# Shaping a nanobody against a Burkholderiaceae glutaredoxin

The nanobody covers a helix, a neighbouring strand and nearby loops on this Burkholderiaceae glutaredoxin, a surface where charged side chains lie beside a small hydrophobic patch.

Target: MFTLYGRGWCHLCDDMRDALAPVAAEFGVAVDYIDIDTDAALVARYDEDVPVLLLDGAEVCRHRFDDARVRDALAARR

Starting nanobody: QVQLVESGGGLVQVGGSLRLSCVVSGSISSGYAIGWYRQAPGKRREMVADIYSGGYTMYAGSVKGRFTISRDNAKKTSYLQMNNVKPEDTGVYYCRLGSRDTYWGQGTQVTVSS

A model of the two together, with the target as the first chain:
């Protein structure tokens, strides 16, 4: 499962969701989108760093979608 | 010019259901995403759900299992089915269209009462 940390009023976060969706659909993997501003601990951890993309708890990329790294991580999963 | 018009907001009791609609008018390219966002007074606007061309969906954790987003491409309409609503769901719900450019609707008020 992907976890994507983001926040409101964040163009990079919106871009990351839009780029991830077709790849996640292709591999049949769910995405859990988490707005860090709902949790003070997440703000402390990821402040100024969003978007951050994880697969099964391991960071794959941040700020901009990296198709090659995402696909490599998906392939290693199976 | 692209316009988004939300409808279906109103008063709903805790545990109840409500269905929101977002109609897109104007010329848009294919391959667009439609999303729903919400904002309570004094809080930031937060993502609720997105649906992409092809039907893939994403949900905020706070609404997962309770809300369902769908789209009817022929009608250029997205629906947000809100079930088992909670007081925390109160706010103005905005439709977002994401394509080459981003467009927002005017918002529709949802108020959850006990």
């Amino acid at each position: 499962m992907f976890t994507l940390y983001g926040r409101g009023w964040c163009h990079l976060c919106d871009d990351m969701r839009d780029a991830l969706a077709p790849v996640a659909a292709e591999f049949g993997v769910a995405v859990d989108y988490i707005d860090i501003d709902t949790d003070a601990a997440l703000v402390a951890r990821y402040d100024e760093d969003v978007p951050v993309l994880l697969l099964d708890g391991a960071e794959v990329c941040r700020h901009r979608f990296d198709d090659a790294r995402v696909r490599d991580a998906l392939a290693a999963r199976r | 010019q692209v316009q988004l018009v939300e409808s279906g907001g109103g008063l709903v009791q805790v545990g109840g259901s409500l269905r929101l609609s977002c109609v897109v008018s104007g010329s848009i390219s294919s391959g667009y995403a439609i999303g729903w966002y919400r904002q309570a007074p004094g809080k930031r606007r937060e993502m609720v759900a997105d649906i992409y061309s092809g039907g893939y969906t994403m949900y905020a954790g706070s609404v997962k299992g309770r809300f369902t987003i769908s789209r009817d491409n022929a009608k250029k309409t997205s629906y947000l089915q809100m079930n088992n609503v909670k007081p925390e769901d109160t706010g103005v719900y905005y439709c977002r269209l994401g394509s080459r450019d981003t467009y927002w609707g005017q918002g529709t008020q949802v108020t959850v009462s006990s």

Numbering is sequential along each chain, not by an antibody scheme. Every mutation is in the nanobody, and each design is built on and compared with the baseline, the best design so far. All structures, gains and losses described here are computed, not measured.

## Y56D and Y59H

Problem: In CDR2, Y56 covers target A21, A24, A25 and V31 and hydrogen-bonds to the target's V29 backbone, while Y59 grazes target Y33. What do Y56D and Y59H do?

Solution: The design is a poorer predicted binder and has no reliable pose. Aspartate probably suits the hydrophobic patch badly, though Y59H may contribute.

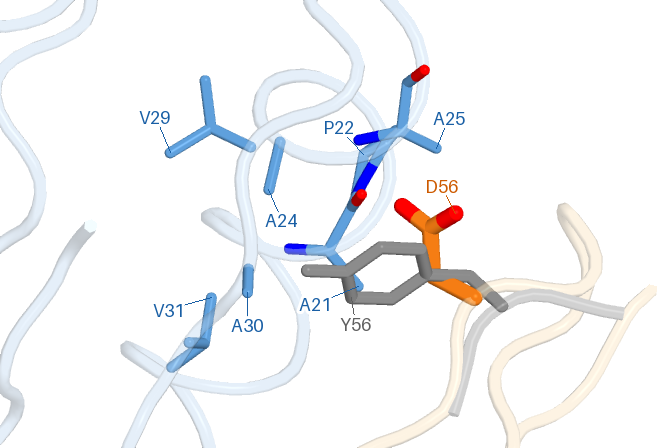
Y56D overlaid on the baseline pose, with the old side chain gray, the new one orange, and target residues including A21, A24, A25 and V31 blue. Here and below, any dashes link polar atoms that lie close in one sampled model; the text goes by what most predictions agree on, which may be fewer bonds.

## D50E

Problem: D50 in CDR2 forms a salt bridge with target R17. What happens when D50E lengthens the side chain by one carbon?

Solution: A poorer predicted binder results, with an uncertain placement. Since the charge is unchanged, the extra length may fit awkwardly among these particular neighbours.

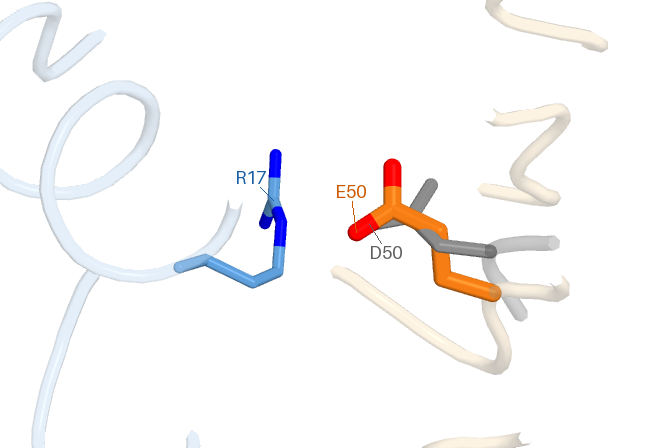
D50E beside target R17.

## Y52V and M58A

Problem: In CDR2, Y52 hydrogen-bonds to target D18 and rests against it and A21, while M58 touches target R17, A21 and V31. How do Y52V and M58A fare?

Solution: They make a poorer predicted binder that cannot be placed reliably. Both side chains shrink, which plausibly removes packing against the helix, and valine cannot supply tyrosine's hydrogen bond.

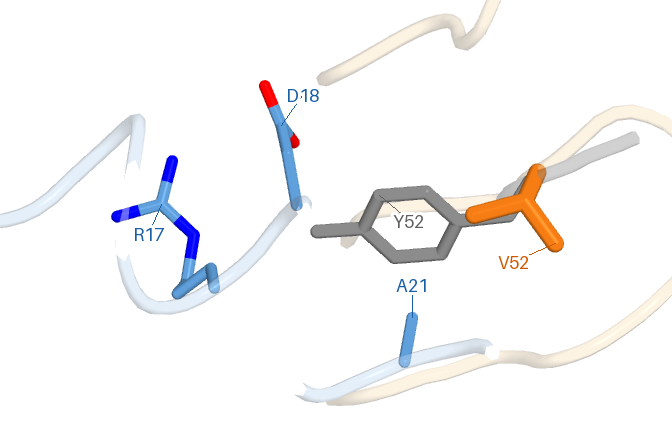
Y52V overlaid on the baseline pose, near target R17, D18 and A21.

## D50L, Y52H, Y56D and M58I

Problem: D50 pairs with target R17, Y52 bonds to target D18, and Y56 and M58 share target A21 and V31. What follows from D50L, Y52H, Y56D and M58I?

Solution: This is a poorer predicted binder, with no dependable pose, so the start remains the baseline. Losing the salt bridge and putting charge on the hydrophobic patch are both plausible causes.

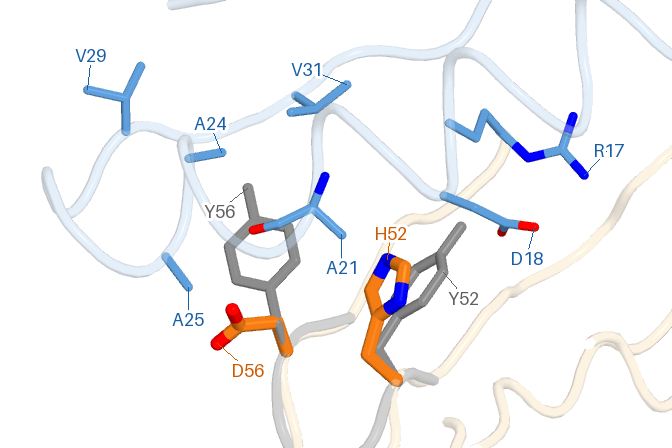
Y56D and Y52H overlaid on the baseline pose, near target D18, A21 and V31.

## M58I

Problem: M58 lies against target R17, A21 and V31. What does M58I do alone?

Solution: It gives a far better predicted binder and becomes the baseline. I58 touches target R17 and V31, gaining no new partner. Its branched, less flexible side chain may hold that hydrophobic contact more steadily.

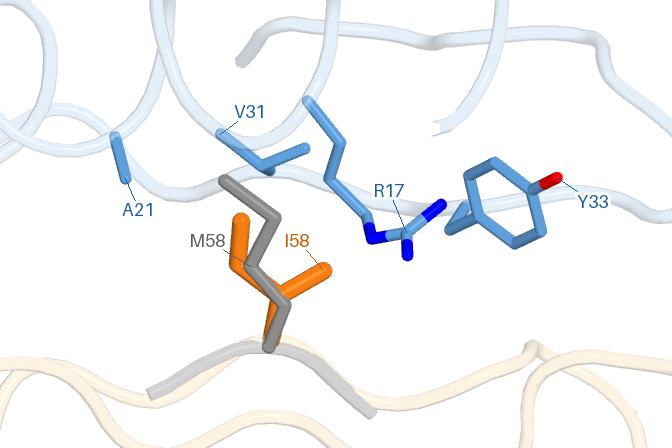
M58I among target R17, A21, V31 and Y33.

## D50S, Y52K, Y56Q and I58V

Problem: D50 and Y52 engage target R17 and D18, while Y56 and I58 meet at target V31. What comes of D50S, Y52K, Y56Q and I58V?

Solution: The result is a far poorer predicted binder whose pose is unresolved. Giving up an acid and two aromatic rings probably weakens both the charged and the nonpolar contacts.

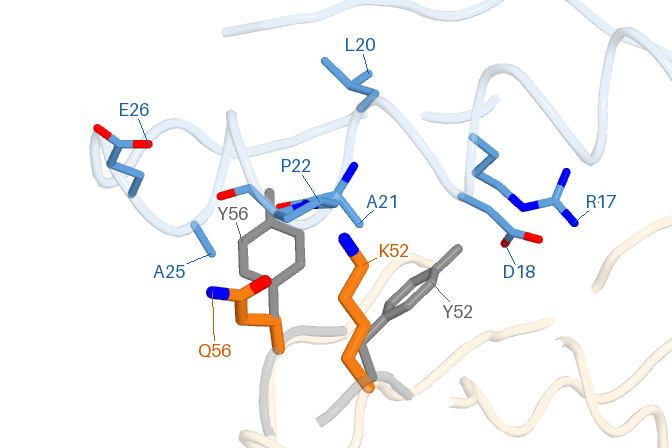
Y56Q and Y52K overlaid on the baseline pose, near target R17, D18, A21 and A25.

## D50A and Y59V

Problem: D50 bridges to target R17 but also sits near the like charge of target D18, and Y59 brushes target Y33. What is the effect of D50A with Y59V?

Solution: The pair yields a far poorer predicted binder, without a trustworthy pose. The salt bridge may be worth more than relief from repulsion, although Y59V could also matter.

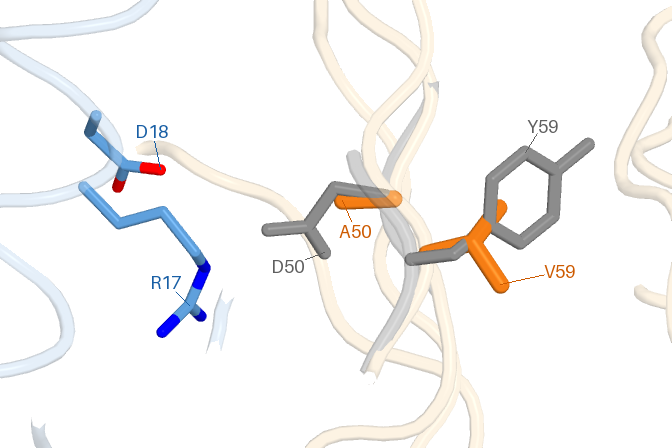
D50A and Y59V overlaid on the baseline pose, with target R17 and D18.

## D50Q, Y52F, Y56L and Y59F

Problem: D50, Y52 and Y56 make polar contacts with target R17, D18 and the V29 backbone respectively, and Y59 skims target Y33. How do D50Q, Y52F, Y56L and Y59F perform?

Solution: They produce a far poorer predicted binder with no settled placement. Much of the bulk survives, which suggests that the lost charge and hydroxyl groups matter.

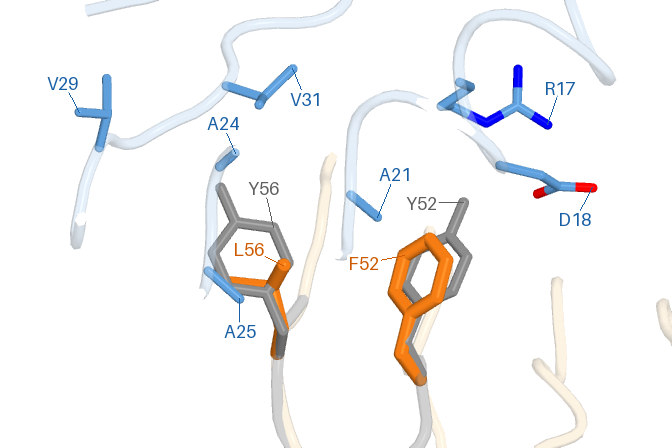
Y56L and Y52F overlaid on the baseline pose, near target D18, A21, V29 and V31.

## D50Y, Y52F, Y56A and Y59W

Problem: D50 and Y52 hold target R17 and D18, Y56 covers the hydrophobic patch, and Y59 just reaches target Y33. What about D50Y, Y52F, Y56A and Y59W?

Solution: This design is a far poorer predicted binder, and its contacts are uncertain. Added rings presumably cannot make up for the missing acid and an uncovered patch.

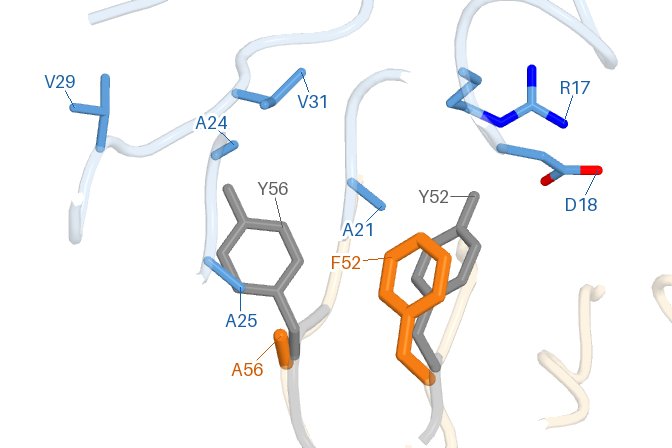
Y52F and Y56A overlaid on the baseline pose, near target D18, A21, A24 and A25.

## Y52Q and I58D

Problem: Y52 leans on target D18 and A21, and I58 on target R17 and V31. Where do Y52Q and I58D lead?

Solution: They lead to a far poorer predicted binder lacking a clear pose. Aspartate could in principle pair with target R17, but burying it against target V31 is probably costly, as may be losing the tyrosine ring.

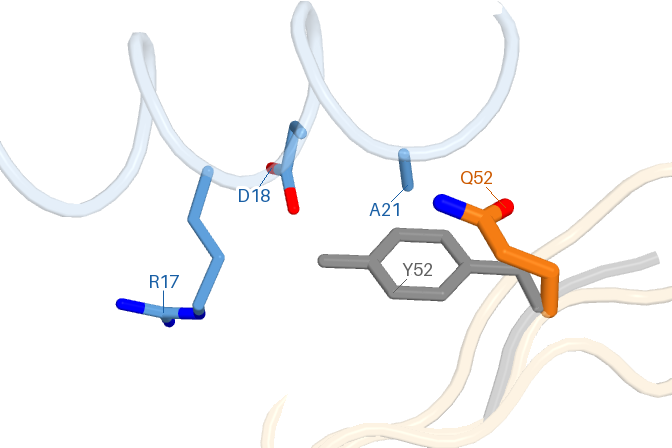
Y52Q overlaid on the baseline pose, near target R17, D18 and A21.

## I58Q and Y59F

Problem: I58 contacts target R17 and V31, while Y59 hardly reaches target Y33. What do I58Q and Y59F change?

Solution: The nanobody becomes a far poorer predicted binder and cannot be positioned with confidence. A polar amide at a hydrophobic contact is the likelier cause, though it is not tested alone.

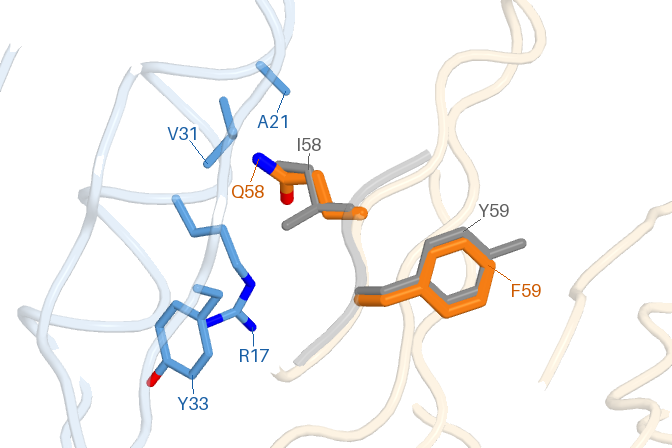
I58Q and Y59F overlaid on the baseline pose, near target R17, V31 and Y33.

## Y59F and G98K

Problem: Y59 grazes target Y33, and G98 in CDR3 has no lasting target contact. What happens with Y59F and G98K?

Solution: A far better predicted binder emerges, and both mutations join the baseline. F59 still grazes target Y33, K98 lightly touches target D18, and framework R44 gains a hydrogen bond to the target's G8 backbone. Positive charge near the acidic helix may help, but these modest contacts do not fully explain the gain.

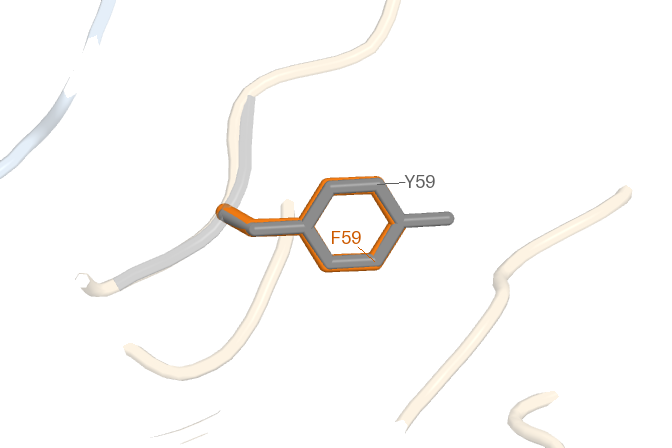
Y59F, with no target residue close enough to draw.

## D50N

Problem: D50 still pairs with target R17, close to target D18. What if D50N keeps its shape but removes its charge?

Solution: The design is a far poorer predicted binder. N50 makes no stable target contact, and framework Y37 loses its hydrogen bond and packing with target D14. This single mutation is the clearest sign that the position needs negative charge.

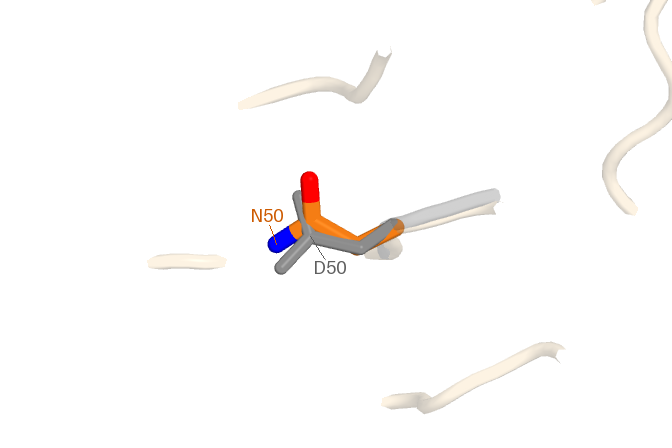
D50N, with the baseline overlaid on the new pose and no target residue close enough to draw.

## I58M and F59Y

Problem: In this baseline, I58 touches target R17, A21 and V31, and F59 skims target Y33. How do the reversions I58M and F59Y fare?

Solution: Together they give a far poorer predicted binder. M58 reaches the same residues and Y59 forms a backbone hydrogen bond with target Y33, while framework Y37 loses packing against target D14. The contacts explain little, but the result agrees with the earlier preference for isoleucine.

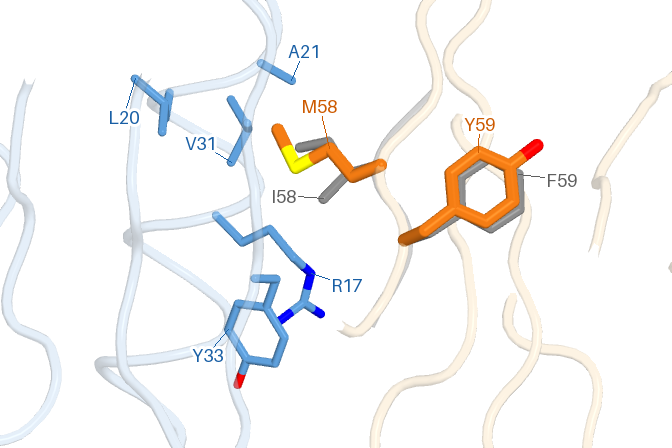
I58M and F59Y near target R17, A21, V31 and Y33.

## Y32F, D50E, F59A and D101G

Problem: Y32 in CDR1 and D101 in CDR3 have no consistent target contact, D50 pairs with target R17, and F59 brushes target Y33. What do Y32F, D50E, F59A and D101G do together?

Solution: The combination is a better predicted binder and becomes the baseline. F32 rests on target D18, E50 keeps the salt bridge and also packs against target R17, A59 grazes target V31 and Y33, and G101 stays out of contact. In CDR3, R96 gains a salt bridge to target D14, and K98 packs against target D18 while nearing the like charge of target R17. Framework Y37 lets go of target D14, and R44 loses packing with target G8.

D50E was unfavorable alone, so its effect may depend on its neighbours, or the other mutations may outweigh it.

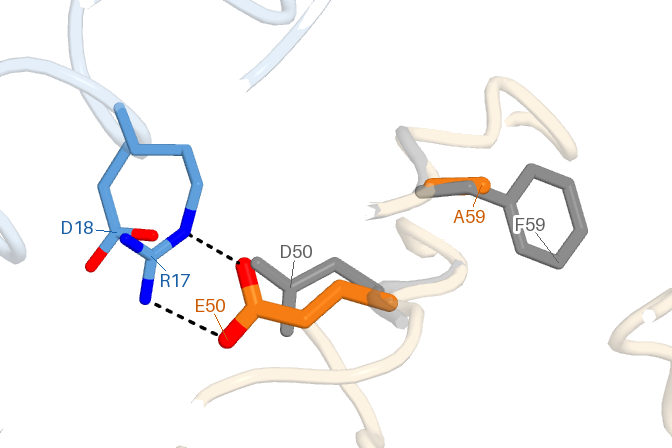
D50E and F59A with target R17 and D18.

## F32Y and Y52L

Problem: F32 and Y52 both lie against target D18, and Y52 also hydrogen-bonds to it and touches target A21. What follows from F32Y and Y52L?

Solution: The outcome is a poorer predicted binder. Y32 loses steady contact, L52 keeps only target A21, and Y56 loses packing with target A21 and V31. Although R96 gains a salt bridge to target D18, it apparently cannot replace the aromatic contacts there.

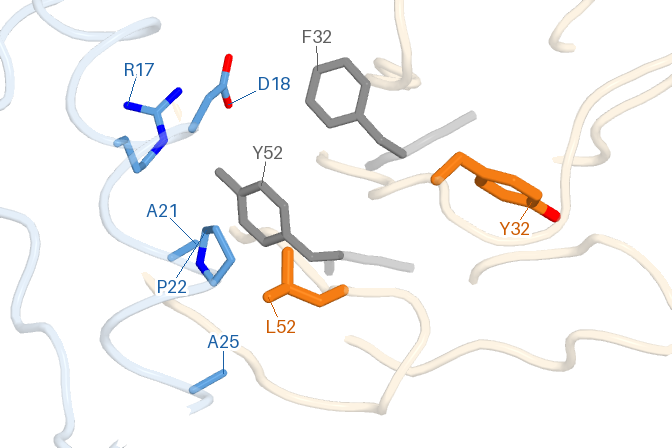
Y52L and F32Y near target R17, D18 and A21.

## K98R

Problem: K98 packs against target D18 and forms a salt bridge with it, close to target R17. What does K98R do?

Solution: It makes a far poorer predicted binder. R98 keeps the salt bridge and touches target D14, but packing is lost between F32 and target D18 and between E50 and target R17. The broader guanidinium group probably disturbs this cluster, despite new hydrogen bonds from Y52 and A59 to the target backbone.

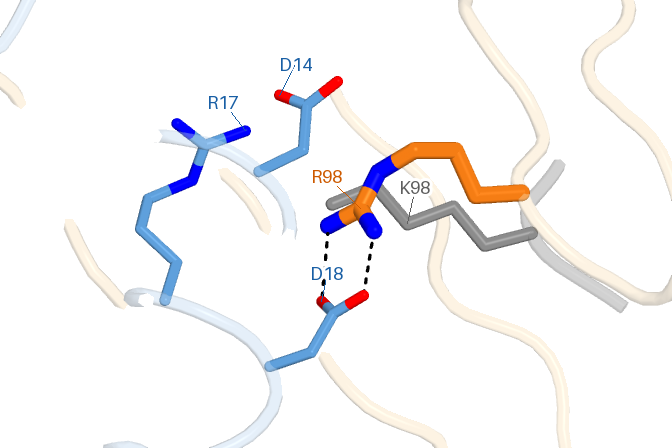
K98R beside target D14, R17 and D18.

## What this target wants

The best design carries Y32F, D50E, M58I, Y59A, G98K and D101G. It is a far better predicted binder than the start, with a confidently modelled interface.

Final nanobody: QVQLVESGGGLVQVGGSLRLSCVVSGSISSGFAIGWYRQAPGKRREMVAEIYSGGYTIAAGSVKGRFTISRDNAKKTSYLQMNNVKPEDTGVYYCRLKSRGTYWGQGTQVTVSS

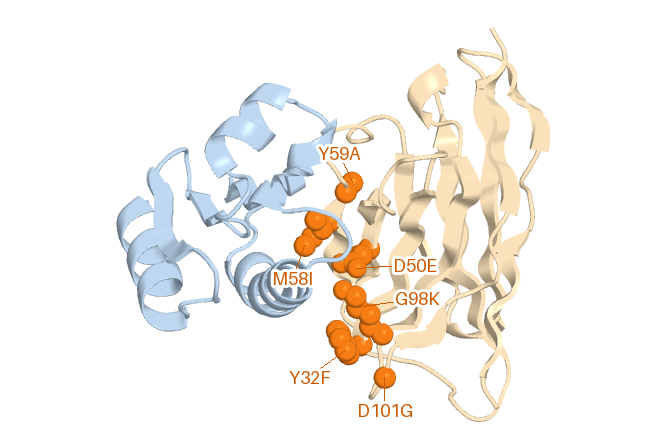
The final complex, with the target pale blue, the nanobody pale orange and the mutated side chains as orange spheres.

On the charged part of the helix, the predictions favor an acid at nanobody position 50 facing target R17, with aspartate or glutamate depending on context. Target D18 is best served by F32, Y52 and K98 together, while R96 pairs with target D14.

On the hydrophobic patch, they favor Y56, whose ring covers the target's alanines while it hydrogen-bonds to the backbone, and branched I58 against target R17 and V31. The framework adds support, with Y37 and M47 at target R17 and R44 at target W9 and D37. Nanobody position 59 appears not to need a ring.

The predictions argue against neutralizing position 50 or putting arginine at 98. Less directly, since these mutations came in groups, they also argue against replacing Y52 or Y56 and against small or polar side chains at 58.